# Swapping side chains on a nanobody against Shewanella avidin

The target is an avidin/streptavidin protein from Shewanella denitrificans.

Target sequence: MAMAQELTAMSAWVNQDGSTLYINSINAQGELTGSYINRAAGFACQNSPYPVNGWVFGTAISFSTKWLNSVESCNSITSWSGFYINTGGQGKISTLWQLVVNGSSSPSQILKGQDVFSQTSA

Starting nanobody, numbered sequentially along the chain: QVQLVETGGGLVQAGGSLRLSCVASGGTRITFLRGWFRQAPGKERDFVAGINFIDGSTYYQDSVKGRFTISRDNAKNTVYLQMNSLKPEDTAVYYCKAILVEPDDLENPEVVWGRGTLVTVSS

Predicted structure:
Amino acid sequence: MAMAQELTAMSAWVNQDGSTLYINSINAQGELTGSYINRAAGFACQNSPYPVNGWVFGTAISFSTKWLNSVESCNSITSWSGFYINTGGQGKISTLWQLVVNGSSSPSQILKGQDVFSQTSA
Amino acid sequence: QVQLVETGGGLVQAGGSLRLSCVASGGTRITFLRGWFRQAPGKERDFVAGINFIDGSTYYQDSVKGRFTISRDNAKNTVYLQMNSLKPEDTAVYYCKAILVEPDDLENPEVVWGRGTLVTVSS
């Protein structure tokens, strides 16, 4: 039986802050590409898209973006690590993330948090 | 009320070519992703090819790479799938899929599917 909860190409995900992850594709090697639009309060680089690259291995997922696009730069990188589950027909990706600003010199300067993404299906 | 309409399906002999078109109409929504899926009898709907409207990148299922090309026409709000070197295993109903947002509701992406167009490749 095929895995019903596998992440799929051409999907959209919305987290608790209204930020969106658009997954283009996940290839046979598990490589993920997509786009991310931040809407979290308290972080700049909002409302414009940033490229995402990452990996999927079964239900495990990771992805990262460099906060640089044609609109602005926030001089930093965020990485998300987490897992996919399907609860009651709703796909979710639960993650821990770290944000590192260029020029950081101590682990205490690494910001961290949690994001939970829910799959959008109309 | 965005609608996606596929055209260009039909019966073709193996080794032949077809071009599918997906025209979006109705509303002023912003497209982020558009692409093609296919469903053969008794099988699940499988990804074929897509285009990211943000950066123009294209991506393909391995089994169609080098044979299929996805493209868009900016003026006609249309995405094409050029299918060359067709094989009997390409026989399926082909569906256009889009992921869209309203300009005033960017936090709420919506999935839209077309009704499909049948492609039959005879041996």

Every structure here is computed, and each effect on binding comes from a calculated interface score rather than an experiment.

## Isoleucine 99 to glutamine

With glutamine at position 99 of the nanobody's CDR3, predicted affinity decreases sharply. Ile99 rests against the target's Ser11, Ala12 and Tyr22, whereas this candidate cannot be placed with confidence. A polar amide is probably a poor substitute for branched hydrocarbon beside a methyl group and an aromatic ring.

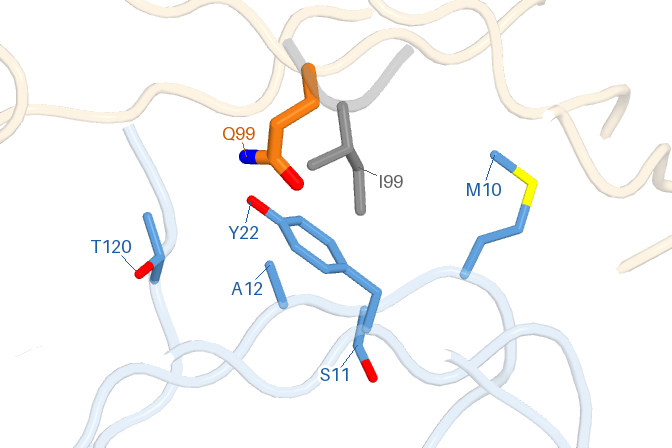
Isoleucine 99 (gray) to glutamine (orange), overlaid on the earlier pose, with target residues including Ser11, Ala12 and Tyr22 in blue. Here and below, any dashes link polar atoms that lie close in one sampled model; some don't hold up in repeat predictions, and the text doesn't count them.

## Tyrosine 59 to arginine

The candidate with arginine at CDR2 position 59 is far inferior by the score. Tyr59 lies against the target's Met10, Asn24 and Ser25, and the swap leaves no reliable pose. A flexible, charged chain may be unable to reproduce the tyrosine's fit.

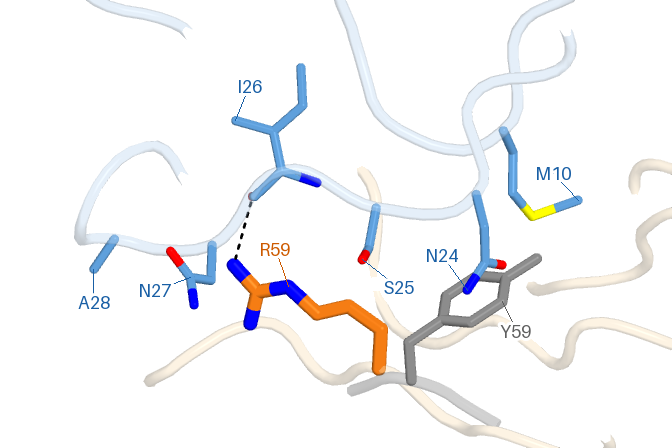
Tyrosine 59 to arginine near target Met10, Asn24 and Ser25.

## Glycine 35 to aspartate, isoleucine 54 to valine, tyrosine 59 to phenylalanine and proline 109 to glycine

Together, these swaps bring a large decrease in predicted affinity. Originally, Gly35 in CDR1 grazes target Met10, Ile54 in CDR2 meets target Pro49, and Pro109 in CDR3 nestles among the target's Ala12, Val14, Thr20, Tyr22 and Thr120. The candidate adds a charge, trims those last two side chains and removes Tyr59's hydroxyl. Its pose is uncertain, and no single swap can be blamed.

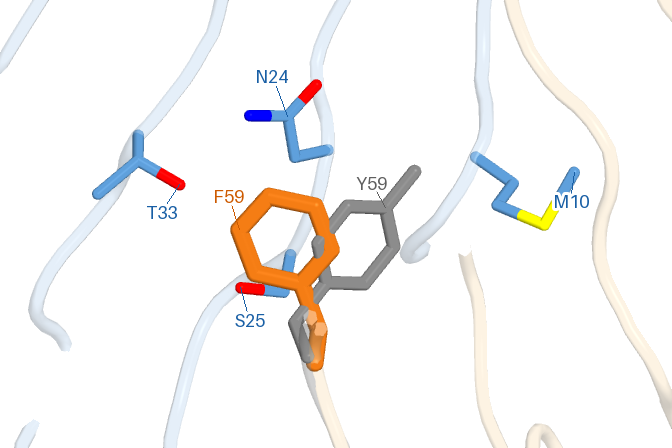
Tyrosine 59 to phenylalanine, overlaid on the earlier pose near target Met10, Asn24 and Ser25.

## Arginine 34 to lysine, tyrosine 59 to tryptophan, isoleucine 99 to arginine and proline 109 to serine

This combination is far inferior to the running best by the score, with no dependable placement. It enlarges the ring at nanobody position 59 and puts polar groups at 99 and 109, where hydrocarbon meets the target's Ala12 and Tyr22. Either could hurt, but the effects cannot be separated.

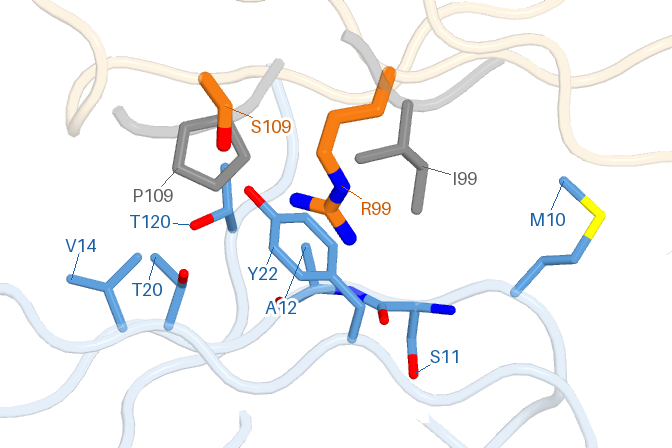
Proline 109 to serine and isoleucine 99 to arginine, overlaid on the earlier pose near target Ala12, Val14 and Tyr22.

## Arginine 34 to lysine

Predicted affinity increases when lysine alone replaces Arg34 in CDR1, and this candidate becomes the running best. Both side chains are positive and only brush target Met10, so the contacts do not explain the gain. A useful swap can evidently be hidden in a poor combination.

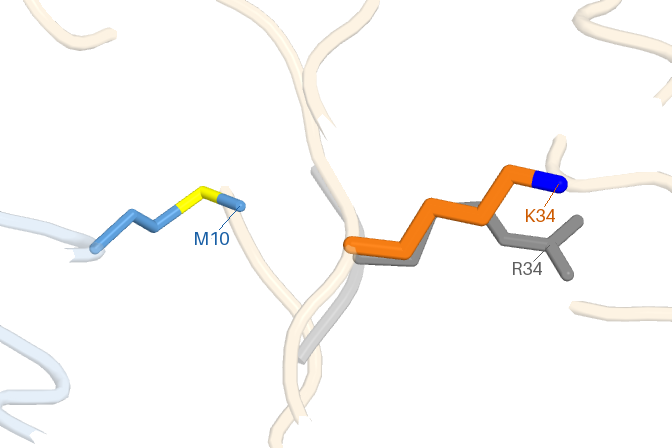
Arginine 34 to lysine beside target Met10.

## Leucine 33 to phenylalanine

Phenylalanine at CDR1 position 33 makes the design far inferior by the score. Leu33 touches the target's Met10 and Tyr22, and the ring extends that reach to Ile23 and Asn24. However, the nanobody's Ile99 loses contact with target Tyr22, suggesting that the extra bulk disturbs neighboring packing.

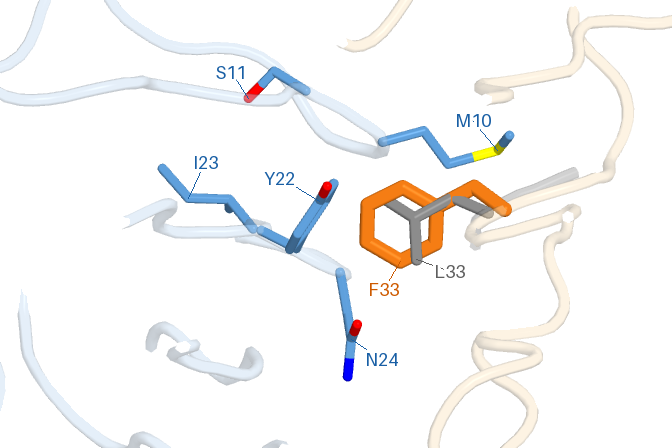
Leucine 33 to phenylalanine among target Met10, Tyr22, Ile23 and Asn24.

## Lysine 97 to methionine

Swapping CDR3's Lys97 for methionine decreases predicted affinity steeply. Both residues lie against target Met10, but only lysine hydrogen-bonds to its backbone. The nanobody's Tyr59 also slips off that residue. Methionine offers a similar shape without a donor group, so the missing bond is a likely cause.

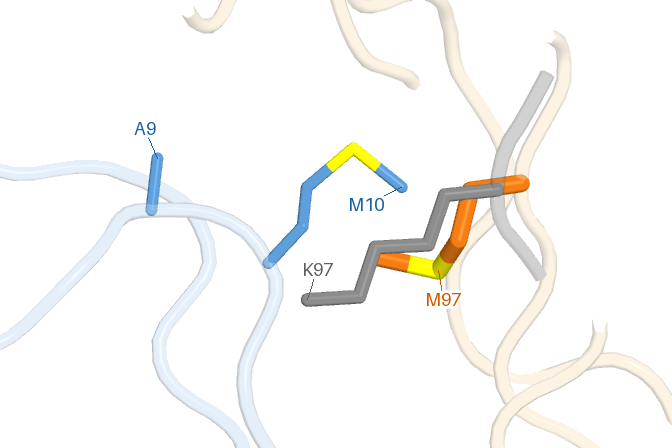
Lysine 97 to methionine beside target Ala9 and Met10.

## Phenylalanine 32 to tyrosine

Tyrosine at CDR1 position 32 leaves predicted affinity essentially unchanged, and the running best stands. Either ring sits against the target's Tyr22 and Ile37, so the hydroxyl seems tolerated. Elsewhere, the nanobody's Tyr59 trades its contact with target Met10 for a hydrogen bond to target Asn24.

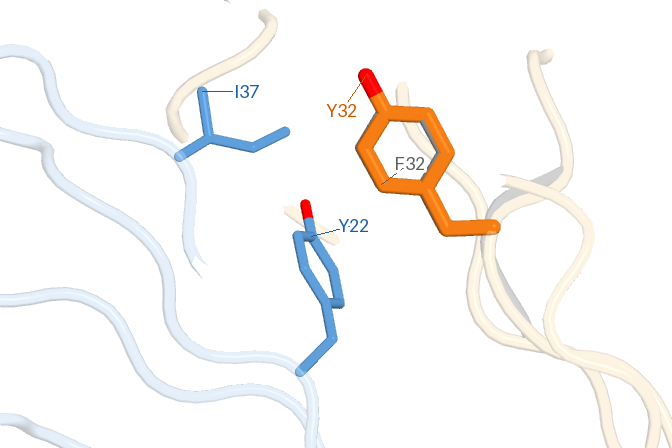
Phenylalanine 32 to tyrosine against target Tyr22 and Ile37.

## Valine 111 to phenylalanine

By the score, phenylalanine at CDR3 position 111 is far inferior. Valine touches the target's Ser121 and Ala122, and the ring adds Ala12 and Thr120, while the nanobody's Leu106 picks up target Ile37. But the nanobody's Leu33, Tyr59 and Ile99 lose contact with target Tyr22, Met10 and Ser11, respectively. Bulk at the edge may unsettle the center.

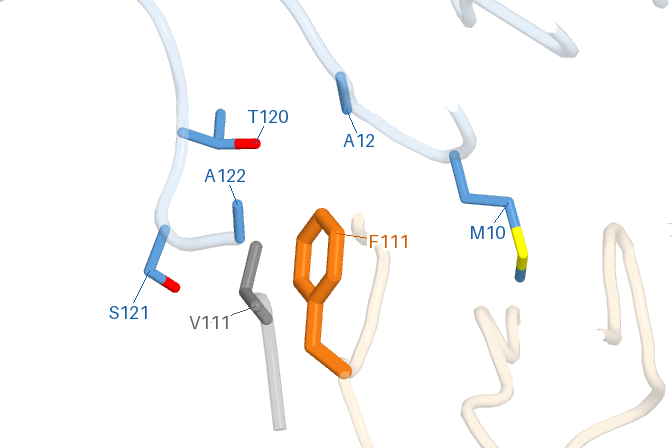
Valine 111 to phenylalanine near target Ala12, Thr120, Ser121 and Ala122.

## Isoleucine 99 to threonine

Predicted affinity decreases greatly with threonine at nanobody position 99, and no trustworthy pose emerges. Threonine branches like isoleucine but is shorter and polar. Taken with the glutamine result, this suggests that the target patch of Ser11, Ala12 and Tyr22 prefers a well-fitting hydrophobic partner.

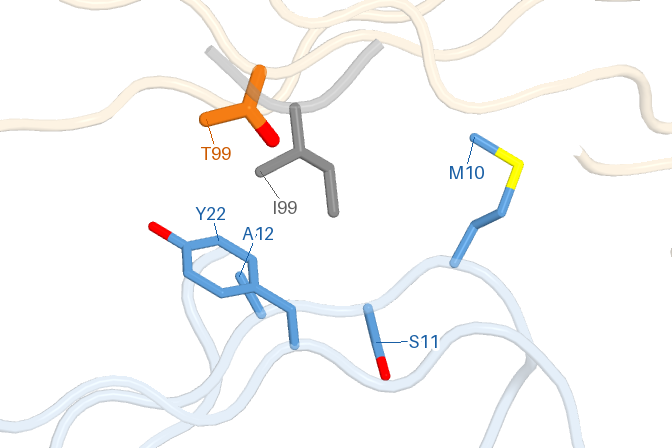
Isoleucine 99 to threonine, overlaid on the earlier pose near target Ser11, Ala12 and Tyr22.

## Leucine 106 to proline

Proline at CDR3 position 106 is superior by the score and joins Lys34 in the running best. The backbone here hydrogen-bonds to target Arg39 both before and after the swap. Proline might steady the loop, though the contacts themselves offer no explanation.

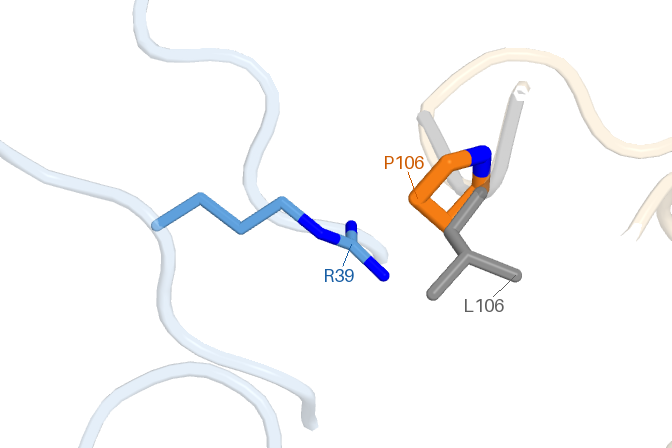
Leucine 106 to proline beside target Arg39.

## Leucine 33 to tyrosine

A large decrease in predicted affinity follows the swap of the nanobody's Leu33 for tyrosine. The ring keeps target Met10 and Tyr22, hydrogen-bonds to the backbone of target Ile23 and Asn24, and also bonds to the Asn24 side chain. Yet the nanobody's Ile99 loses target Tyr22, as it does with phenylalanine here, and its Pro109 loses target Thr20. New hydrogen bonds apparently cannot pay for an oversized side chain.

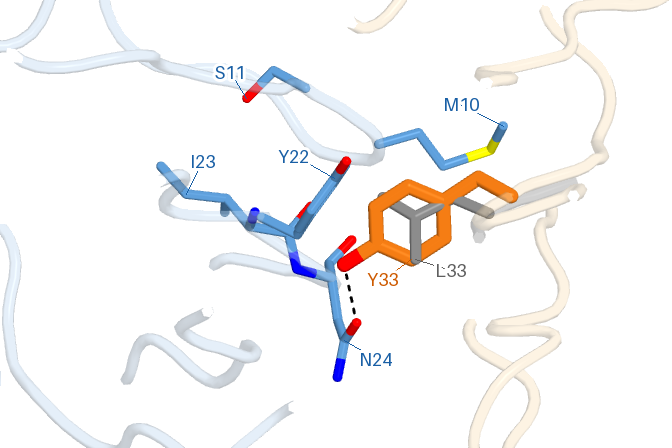
Leucine 33 to tyrosine among target Met10, Tyr22, Ile23 and Asn24.

## Proline 109 to leucine

The candidate carrying leucine at nanobody position 109 is far inferior by the score. It retains the target's Val14, Tyr22 and Thr120, but gives up Ala12, Thr20 and a hydrogen bond from its own backbone to Thr120. Both residues are nonpolar, so proline's compact shape and constrained backbone probably matter.

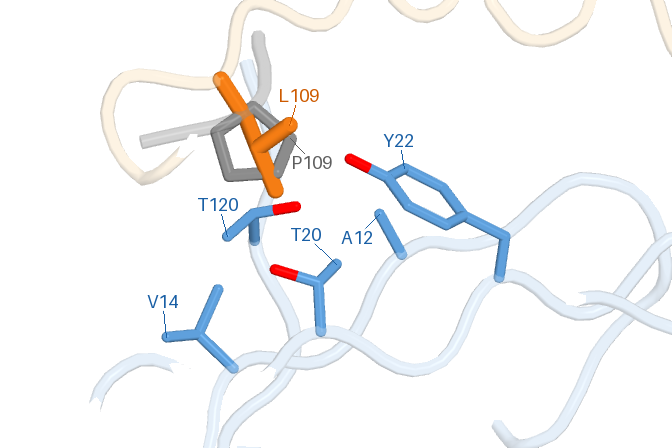
Proline 109 to leucine among target Ala12, Val14, Thr20, Tyr22 and Thr120.

## Phenylalanine 32 to tyrosine, with Pro106 present

On the current running best, tyrosine at position 32 is about level by the score and is not kept. The ring again covers the target's Tyr22 and Ile37, and its hydroxyl makes no new bond.

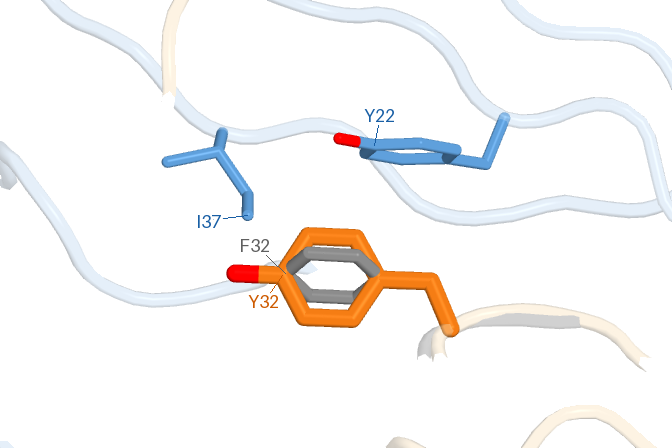
Phenylalanine 32 to tyrosine beside target Tyr22 and Ile37.

## Serine 57 to glycine, tyrosine 59 to leucine, lysine 97 to arginine and proline 109 to isoleucine

Predicted affinity decreases heavily with these four swaps, and the pose becomes unreliable. Ser57 in CDR2 only skims target Asn24, but the other swaps reshape two of the nanobody's contacts with target Met10 and remove the closely fitted Pro109. Their individual costs are unknown.

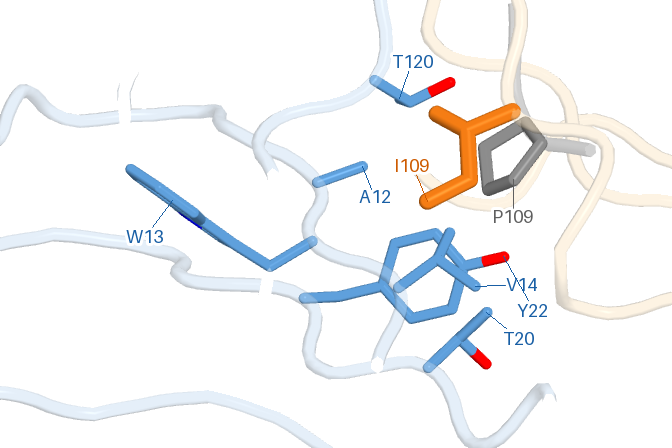
Proline 109 to isoleucine, overlaid on the earlier pose near target Ala12, Val14, Thr20 and Tyr22.

## Lysine 34 to methionine

Methionine at nanobody position 34 makes little difference to predicted affinity, so lysine stays. Each has only a glancing contact with target Met10. Unlike at position 97, the lysine's charged tip seems dispensable.

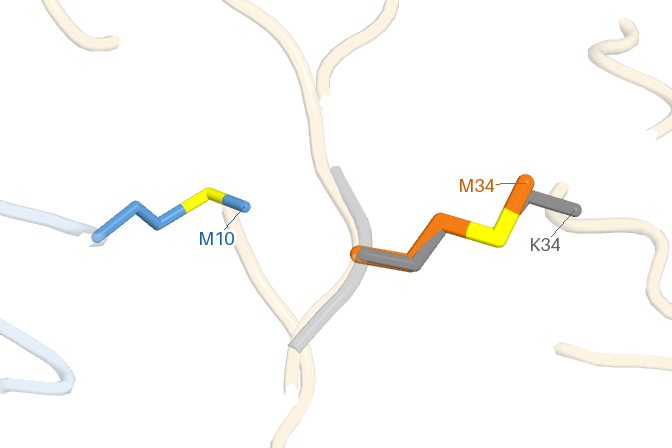
Lysine 34 to methionine near target Met10.

## Phenylalanine 32 to tyrosine, proline 106 to tyrosine, glutamate 107 to serine and asparagine 108 to serine

The candidate with all four swaps is superior by the score and becomes the running best. In CDR3, Tyr106 lies against the target's Ile37 and Pro49, and its backbone bonds to target Tyr22 and Asn47 instead of Arg39. Where Glu107 leaned on target Gly18 and Arg39, Ser107 hydrogen-bonds to the backbone of target Gly18 and Thr20 and to the Thr20 side chain, while touching Ile37 and Arg39. Position 108 stays marginal, brushing target Tyr22 instead of Thr120.

Two unchanged nanobody residues join in: Asp104 bonds through its backbone to target Asn47, and Asp105 forms a salt bridge with target Arg39. Tyr32 gains a hydrogen bond to target Ser35. In CDR2, Asn52 loses its own bond to that serine and its packing on target Asn24, and Ile54 leaves target Pro49.

Tyr32 alone is neutral, which points toward a rearranged CDR3, but no single swap can take the credit.

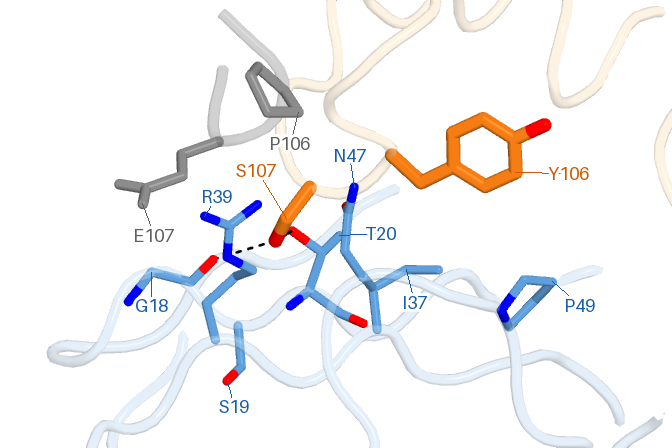
Glutamate 107 to serine and proline 106 to tyrosine near target Gly18, Thr20, Ile37, Arg39, Asn47 and Pro49.

## Tyrosine 32 to asparagine, tyrosine 59 to tryptophan, isoleucine 99 to threonine and aspartate 105 to leucine

This set decreases predicted affinity sharply and yields no credible pose. It removes the nanobody's ring against target Tyr22 and Ile37, enlarges the one against target Met10, and eliminates the charge paired with target Arg39. Threonine at position 99 is already very costly alone, so little can be inferred about the rest.

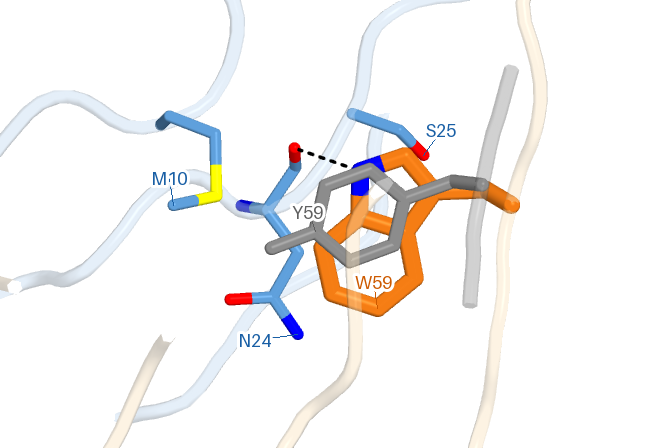
Tyrosine 59 to tryptophan near target Met10, Asn24 and Ser25.

## The best design

The best design overall carries Tyr32, Lys34, Tyr106, Ser107 and Ser108. It is far superior to the starting nanobody by the score, and its interface is predicted with confidence.

Final sequence: QVQLVETGGGLVQAGGSLRLSCVASGGTRITYLKGWFRQAPGKERDFVAGINFIDGSTYYQDSVKGRFTISRDNAKNTVYLQMNSLKPEDTAVYYCKAILVEPDDYSSPEVVWGRGTLVTVSS

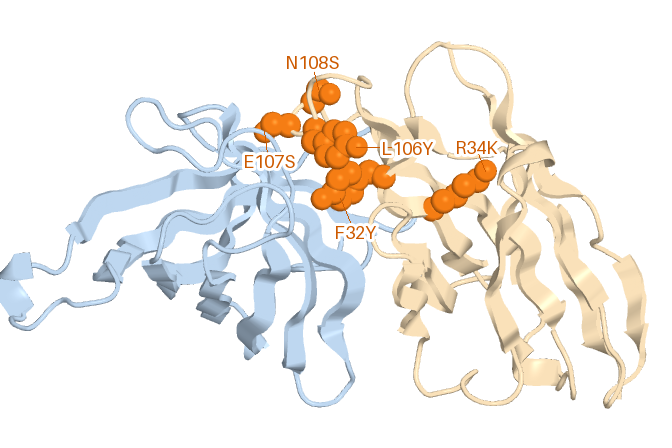
The final complex, with the target pale blue, the nanobody pale orange and side chains that differ from the start as orange spheres.

## What this target wants

The predictions favor close packing around the target's Met10 and Tyr22. The nanobody surrounds Met10 with Leu33, Tyr59, Lys97 and the untested framework residues Phe37 and Phe47, with Lys97 also donating a hydrogen bond to the target's backbone. Around target Tyr22, the favored partners are an aromatic ring at 32, hydrophobic Ile99 and compact Pro109.

CDR3 positions 106 to 108 have more room for change. The best-scoring arrangement puts tyrosine against target Ile37 and Pro49 and a small hydrogen-bonding serine by target Gly18 and Thr20, letting the nanobody's Asp105 pair with target Arg39. Those features are supported only as a group. At nanobody position 34, lysine is preferred to arginine, and methionine does about as well as lysine.

The predictions argue against aromatic bulk at nanobody positions 33 and 111, polar residues at 99, arginine at 59, leucine at 109 and loss of the donor at 97. Extra contacts appear to be a poor bargain when they displace the central packing.